Engineer: The target is a baseplate protein from Pseudomonadota: MILKLTIDDQTYDIDVPAQMMQEARAFYAKMDSDMDRGWQMSRYWVEKPDQYQRCQIVADRILGAMHTENRNMVALMSGYILSRVEHVQEIVVDTSGDITLTEIVA

The starting binder is a nanobody: QLQLVESGGGLVQAGGSLRLSCTASGKTLIMGWFRQGPGKEREFVASIYTIGGSTNYADSVKGRFTISRDNAKNTLYLQMNSLKSEDTAVYYCAATGRFDGFDVSDPSAYDYWGKGTRVTVSS

Predicted starting complex, target first:
């Protein structure tokens, strides 16, 4: 499956193997369990992020993994978004320092 | 709580081989091997992603050591070939389930550690 990311007017297509998404199902549930305990979203403490907010959290992790050229993490994190948002078309990733500005276009 | 149990350490002659094993009591994101020689800091040896299978190696072991994993058994392996006296150390299995870990060579990225298994390479 393909996740499309836009960062600073540059578009990236991230290919996520279906087998990786299947193998990651238990790990994605653990990610949700971790975020259920609350998450610091830039300057905002969010007690239990909703699905949109969790995709913003994970999109920021994708950005960091791309910056360090960690392709395994880029694909794994992109699979989270694809598994949780049906028909996601694009993620417009915020680079200004406030991840709550990241836009999930479904 | 995740528990890690290493095995396979021992005494081996230089040029020889050993295979270390580490069994995890649950699922993880990254597993790795670290080692600590006498009077030295703990150093990175190798890591593997449990999903995707990407591996990383310290330069000092590339070509000689192979990290692998049996996902069905939650077991991590380190095949050590062409062993040298400088490979003498206590080898530690390490793991993390955090998705914010981005330096697999940094011990602080790992939440869970085994007790270690000693490898001694004699000349």
């Amino acid at each position: 499956m393909i996740l499309k990311l836009t960062i600073d007017d540059q578009t990236y297509d991230i290919d996520v193997p279906a087998q990786m998404m299947q193998e990651a199902r238990a790990f994605y549930a653990k990610m949700d369990s971790d975020m259920d305990r609350g998450w610091q979203m830039s300057r905002y403490w969010v007690e239990k992020p909703d699905q949109y907010q969790r995709c913003q959290i994970v999109a920021d992790r994708i950005l960091g993994a791309m910056h360090t050229e960690n392709r395994n993490m880029v694909a794994l994190m992109s699979g989270y978004i694809l598994s949780r948002v049906e028909h996601v078309q694009e993620i417009v990733v915020d680079t200004s320092g406030d991840i709550t500005l990241t836009e999930i276009v479904a | 709580q995740l528990q890690l149990v290493e095995s396979g350490g021992g005494l081996v002659q230089a040029g020889g081989s050993l295979r270390l094993s580490c069994t995890a009591s649950g699922k993880t994101l990254i597993m790795g091997w670290f080692r600590q020689g006498p009077g030295k800091e703990r150093e990175f040896v190798a890591s593997i992603y449990t999903i995707g299978g990407s591996t990383n190696y310290a330069d000092s072991v590339k070509g000689r050591f192979t990290i692998s994993r049996d996902n069905a058994k939650n077991t991590l392996y380190l095949q050590m070939n062409s062993l040298k006296s400088e490979d003498t150390a206590v080898y530690y299995c390490a793991a993390t389930g955090r998705f914010d870990g981005f330096d697999v060579s940094d011990p602080s990225a790992y939440d869970y550690w085994g007790k270690g298994t000693r490898v001694t390479v004699s000349s």

How does it sit?

Analyst: Every structure and outcome here is predicted, and none is measured. Numbering runs sequentially along each chain, without an antibody scheme.

The nanobody covers a mostly helical surface. Its Phe99 lies among target Phe27, Met31, Trp39 and Met77, with a backbone hydrogen bond to Arg61. Binder Leu29 also meets target Phe27, and binder Ile51 rests against target Ala24, Phe27 and Leu76. Beside this hydrophobic patch, binder Tyr49 hydrogen-bonds to target Asn70, while the backbones of binder Ile51 and Ser54 bond to target Asn72.

Engineer: With that as the baseline, what does the binder mutation Ser54Asn do?

Analyst: It is predicted to bind more weakly. Ser54 sits against target Asn72 as well as bonding to it. Asparagine is also polar, though larger, and with no reliable pose for the variant, the cause is unclear.

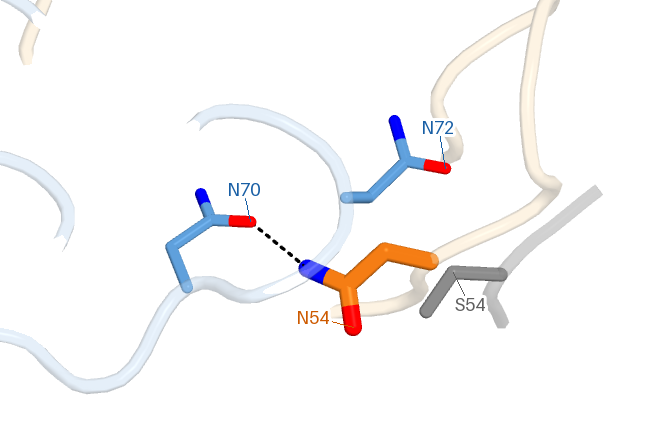
Ser54Asn near target Asn70 and Asn72, with the old side chain gray, the new one orange and target residues blue. Here and below, any dashes link polar atoms that lie close in one sampled model; only those that persist from model to model count as bonds in the text.

Engineer: And Tyr49Asn?

Analyst: Weaker binding is predicted. Tyr49 bonds to target Asn70 while leaning on Asn72. The variant's placement is uncertain, but asparagine may be too short to do both.

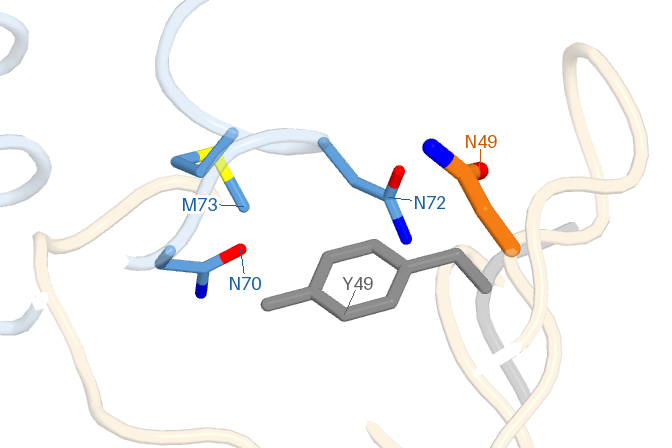
Tyr49Asn beside target Asn70, Asn72 and Met73.

Engineer: What about Phe99Gln?

Analyst: It is expected to bind more weakly. A polar amide replaces the ring lying among the target's aromatics and methionines. That probably suits the patch poorly, though no dependable pose shows it.

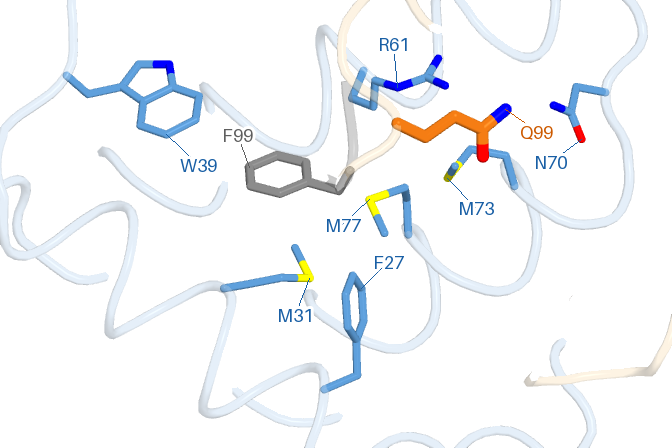
Phe99Gln overlaid on the baseline pose, near target Phe27, Met31, Trp39 and Met77.

Engineer: How does Ile51Val fare?

Analyst: The prediction is weaker binding. Valine is one carbon smaller, so it may fill the space by target Ala24, Phe27 and Leu76 less well. Its own contacts are unresolved.

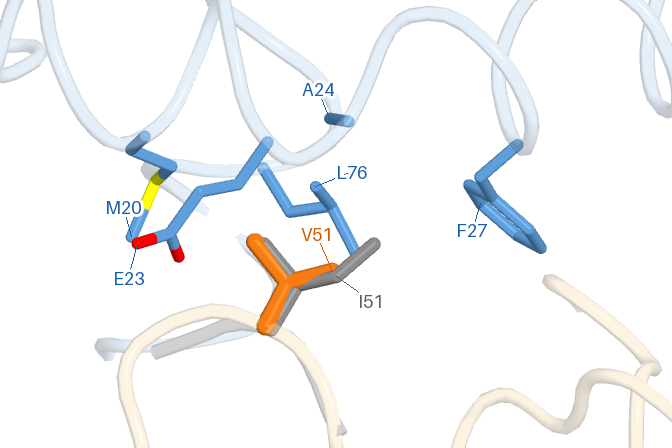
Ile51Val with target Ala24, Phe27 and Leu76.

Engineer: And Phe99Val?

Analyst: This variant is predicted to bind more weakly. It cannot be placed reliably, but valine is nonpolar and lacks the broad ring, which suggests that hydrophobic character alone is insufficient here.

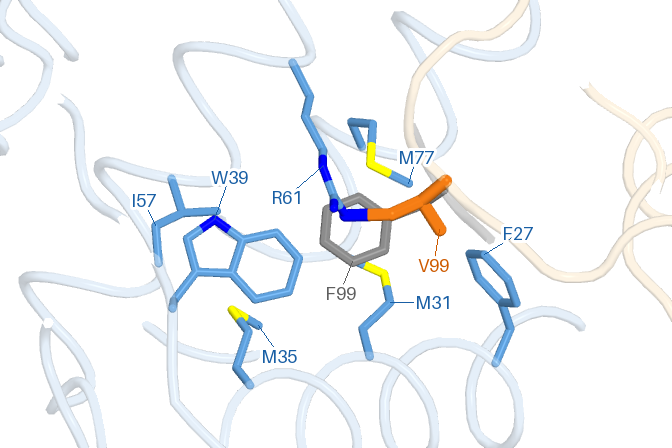
Phe99Val among target Phe27, Met31, Trp39 and Met77.

Engineer: What happens with Leu29Ile?

Analyst: Predicted binding weakens. Leu29 lies against target Phe27, and isoleucine has the same size but branches nearer the backbone. Shape may therefore matter, although the new arrangement is uncertain.

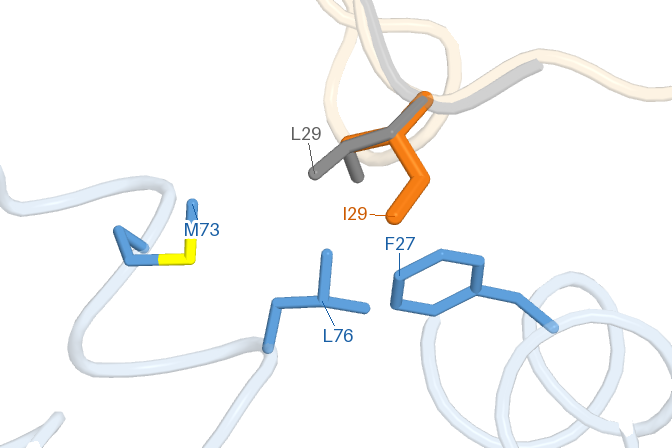
Leu29Ile overlaid on the baseline pose, near target Phe27, Met73 and Leu76.

Engineer: What about Ser54Asp together with Phe99Tyr?

Analyst: The pair is predicted to bind far more tightly and becomes the baseline. Asp54 keeps serine's contact and backbone bond with target Asn72. Tyr99 stays against target Phe27, Met31 and Met77, gives up the Trp39 contact and Arg61 bond, and gains Met73 and a hydrogen bond to Asp34. Binder Leu29 also reaches target Leu76.

Tyrosine plausibly helps by keeping the ring while offering a hydroxyl to an acidic neighbour, but this trial cannot separate the two mutations.

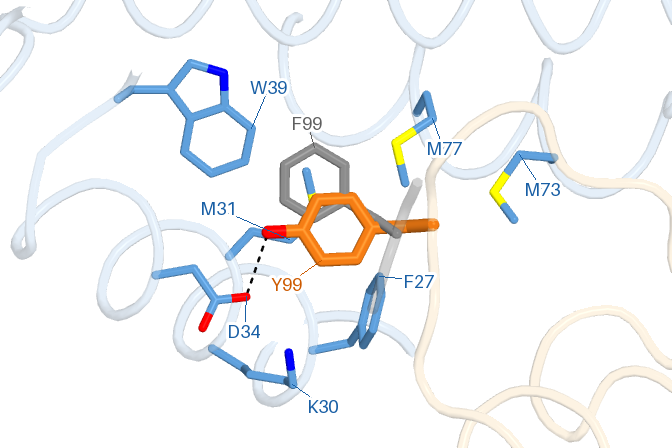
Phe99Tyr with target Phe27, Met31, Asp34, Met73 and Met77.

Engineer: From that baseline, what does Asp100Tyr do?

Analyst: It is predicted to bind far more weakly. Asp100 rests against target Arg61, so losing a negative charge beside a positive one may be costly. Where the tyrosine would sit is unclear.

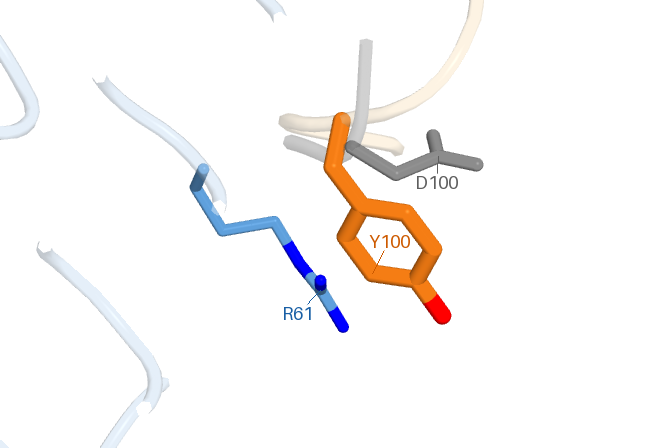
Asp100Tyr beside target Arg61.

Engineer: And Ile30Trp with Tyr99Met?

Analyst: Much weaker binding is expected. Binder Ile30 has no consistent target contact, and tryptophan adds considerable bulk there. Methionine removes Tyr99's ring and the hydroxyl that bonds to target Asp34. No trustworthy pose emerges, and either mutation could be responsible.

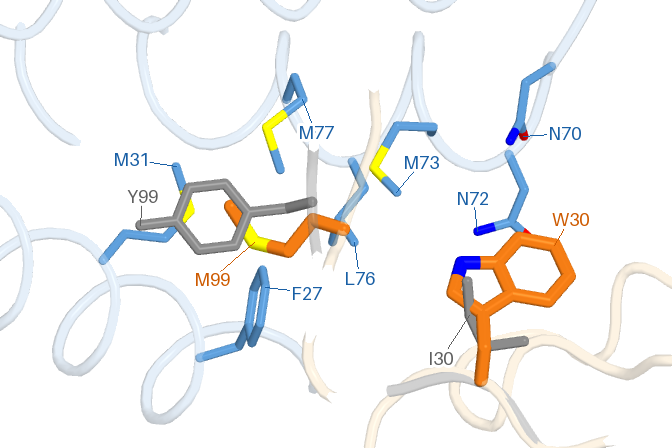
Ile30Trp and Tyr99Met overlaid on the baseline pose, near target Phe27, Met31, Met73 and Met77.

Engineer: How about Asp100Gln?

Analyst: It is modelled as binding far more weakly. Glutamine is polar but neutral. Its contacts are undetermined, yet this result and the tyrosine one both fit a preference for a short, acidic side chain by target Arg61.

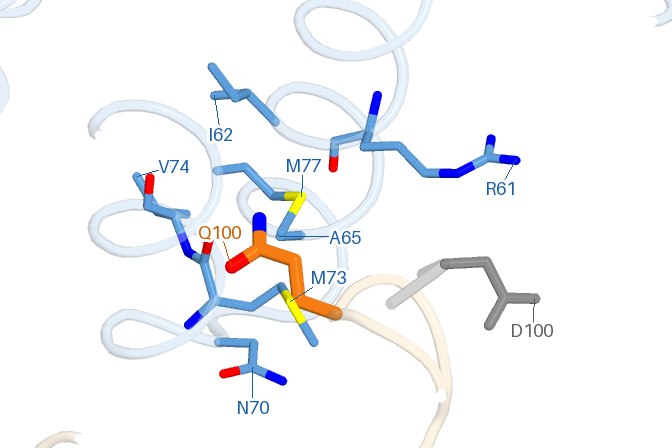
Asp100Gln overlaid on the baseline pose, near target Arg61, Ile62 and Ala65.

Engineer: What does Ile30Leu do?

Analyst: It is predicted to bind more tightly and is carried forward. Neither side chain holds a lasting contact with the target. Elsewhere, binder Tyr49 settles against target Asn70, and binder Phe102 gains contact with target Met73 and a backbone bond to Thr68. The effect seems indirect, perhaps through how the binding loops are supported.

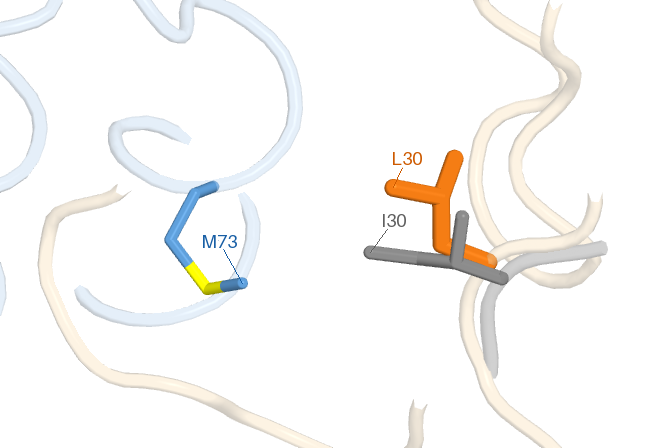
Ile30Leu with target Met73.

Engineer: And Tyr49Ile?

Analyst: Predicted binding is far weaker. In the baseline, Tyr49 spans target Asn70, Asn72 and Met73 and hydrogen-bonds to Asn70. Isoleucine's side chain cannot make that bond and has less reach, a likely explanation even without a settled pose.

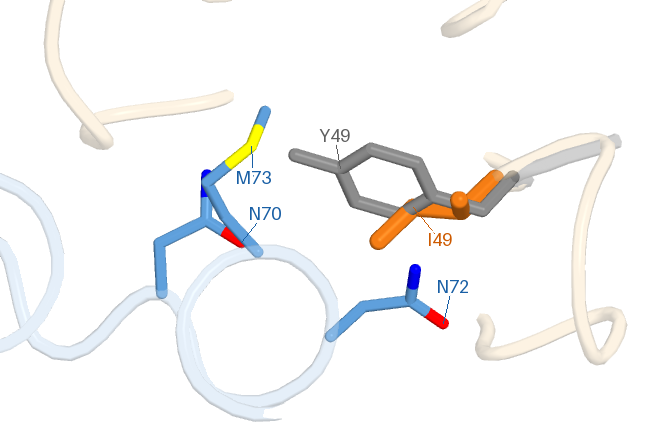
Tyr49Ile overlaid on the baseline pose, near target Asn70, Asn72 and Met73.

Engineer: What about Gly52Asp?

Analyst: That variant is predicted to bind much more weakly. Gly52 only grazes target Met20, Glu23 and Asn72. Aspartate might crowd that spot, repel Glu23 or strain the binder's loop, but the structure is too uncertain to say which.

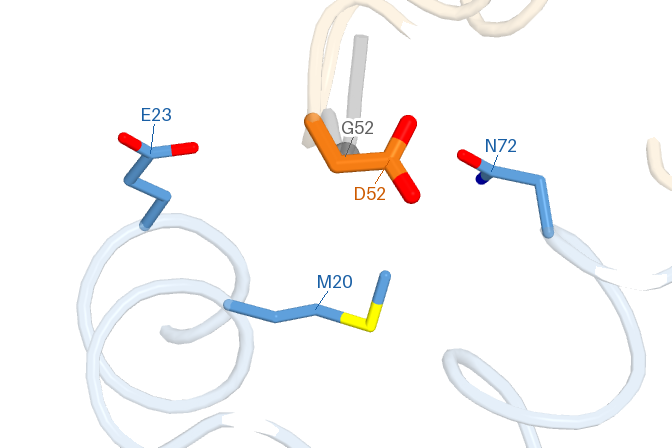
Gly52Asp overlaid on the baseline pose, near target Met20, Glu23 and Asn72.

Engineer: And Gly101Asp?

Analyst: Tighter binding is predicted, so it joins the baseline. Gly101 only brushes target Gly64, Ala65 and Thr68, whereas aspartate rests on Gly64, a helix position with no side chain in the way. Binder Gly53 gains a backbone bond to target Asn72, and binder Asp54 gains a bond to that residue's backbone.

In exchange, binder Asp54 loses a salt bridge with target Arg71, binder Asp100 its contact with target Arg61, and binder Phe102 its bond to target Thr68. The benefit may come from this wider resettling.

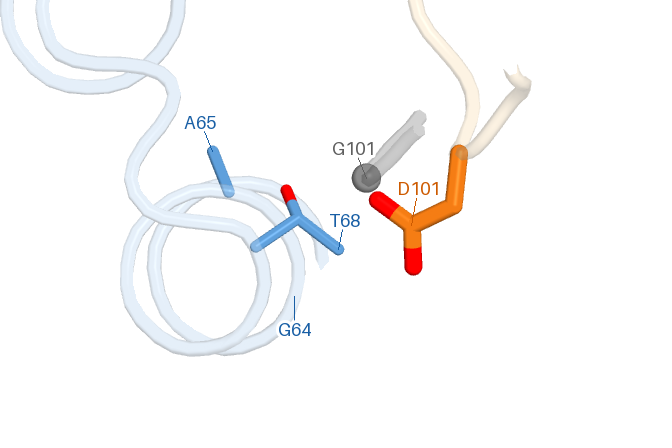
Gly101Asp beside target Gly64, Ala65 and Thr68.

Engineer: How do Tyr49Ile and Asp54Ile fare together?

Analyst: They are expected to make the nanobody bind far more weakly. Both remove side chains that hydrogen-bond to the target, at Asn70 and Asn72, and the new complex is poorly defined. Tyr49Ile is already very unfavorable alone, so this says little about Asp54Ile.

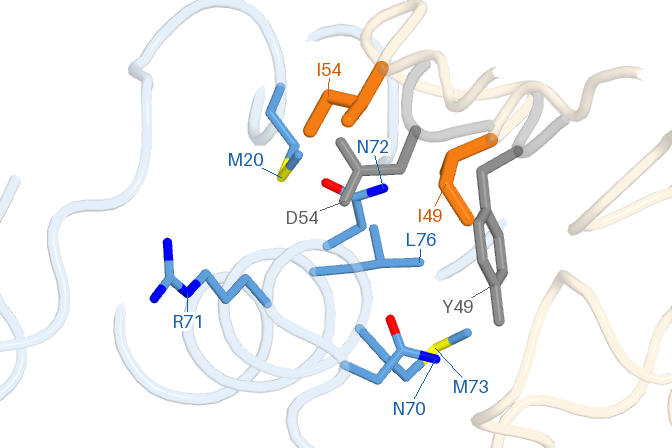
Tyr49Ile and Asp54Ile near target Asn70, Arg71, Asn72 and Met73.

Engineer: What about Tyr49Asp with Gly97Pro?

Analyst: This pair is predicted to bind far more weakly. Asp49 touches and bonds to target Asn72 but loses tyrosine's hold on Asn70 and Met73. Binder Gly53 and Asp54 also lose their bonds to target Asn72. Pro97, like glycine, only skims target Phe27 and Lys30, though it could restrict the loop. The new bond apparently cannot replace the lost network, and neither mutation can be singled out.

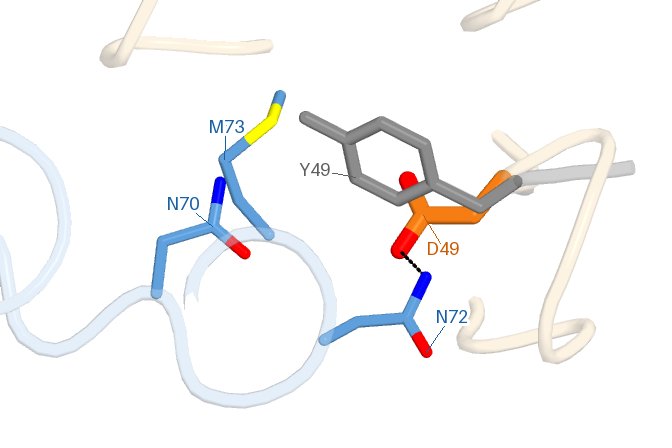
Tyr49Asp with target Asn70, Asn72 and Met73.

Engineer: And Tyr49His with Tyr99Leu?

Analyst: The computed outcome is much weaker binding. Histidine shortens the reach toward target Asn70, while leucine gives up the ring in the hydrophobic patch and the hydroxyl for target Asp34. Either loss could matter, and there is no reliable pose to inspect.

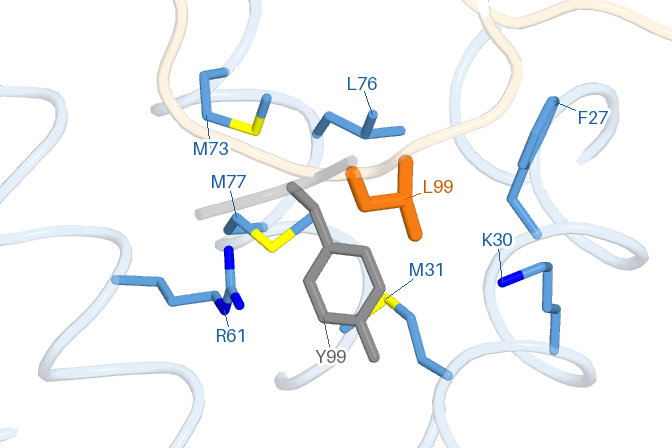
Tyr99Leu among target Phe27, Met31, Met73 and Met77.

Engineer: What do Tyr49Thr and Tyr99Trp do?

Analyst: The variant is predicted to bind far more weakly. Trp99 keeps a bond to target Asp34 and most of tyrosine's contacts, losing Met73 but adding Met35 and Ile57. Thr49 only bonds to target Asn72. Binder Leu29 loses target Leu76, and binder Gly53 and Asp54 lose their backbone bonds to target Asn72. The larger ring may shift the binder, or losing Tyr49 may account for it all.

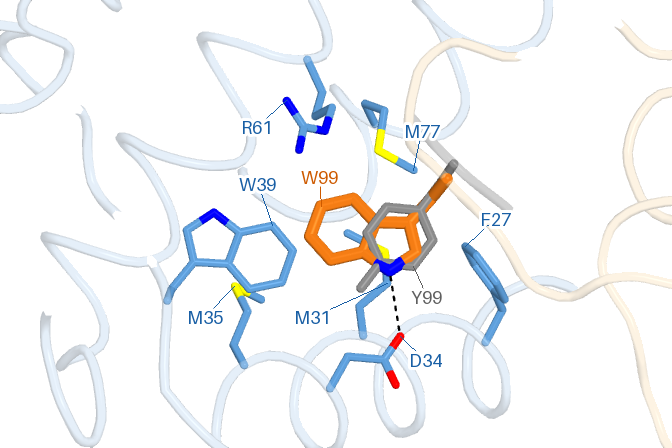
Tyr99Trp among target Phe27, Met31, Asp34, Met35 and Trp39.

Engineer: Which design ranks best overall?

Analyst: The one carrying Ile30Leu, Ser54Asp, Phe99Tyr and Gly101Asp. It is predicted to bind far more tightly than the start, with a confidently modelled interface.

Its sequence is: QLQLVESGGGLVQAGGSLRLSCTASGKTLLMGWFRQGPGKEREFVASIYTIGGDTNYADSVKGRFTISRDNAKNTLYLQMNSLKSEDTAVYYCAATGRYDDFDVSDPSAYDYWGKGTRVTVSS

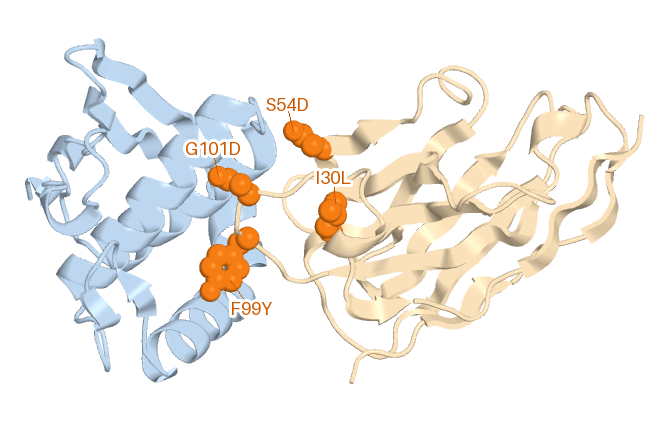
The final complex, with the target pale blue, the binder pale orange and the mutated side chains as orange spheres.

Engineer: So what does this target want from a binder?

Analyst: The predictions favor two tyrosines that combine packing with hydrogen bonding. Binder Tyr99 lies among target Phe27, Met31, Trp39, Met73 and Met77 and bonds to Asp34. Binder Tyr49 covers target Asn70, Asn72 and Met73 and bonds to Asn70. Around target Phe27, the binder's Leu29 and Ile51 are preferred even to close relatives.

The backbones of binder residues 51, 53 and 54 hold target Asn72, with Asp54 adding a side-chain bond, although its benefit is never separated from Tyr99's. Aspartate is also favored at binder positions 100 and 101, and leucine at 30, apparently in a supporting role.

The predictions argue against replacing Tyr49, losing the ring at 99, putting tyrosine or glutamine at 100, or putting aspartate at 52. Context matters: the same glycine-to-aspartate mutation is favored at 101 and strongly disfavored at 52.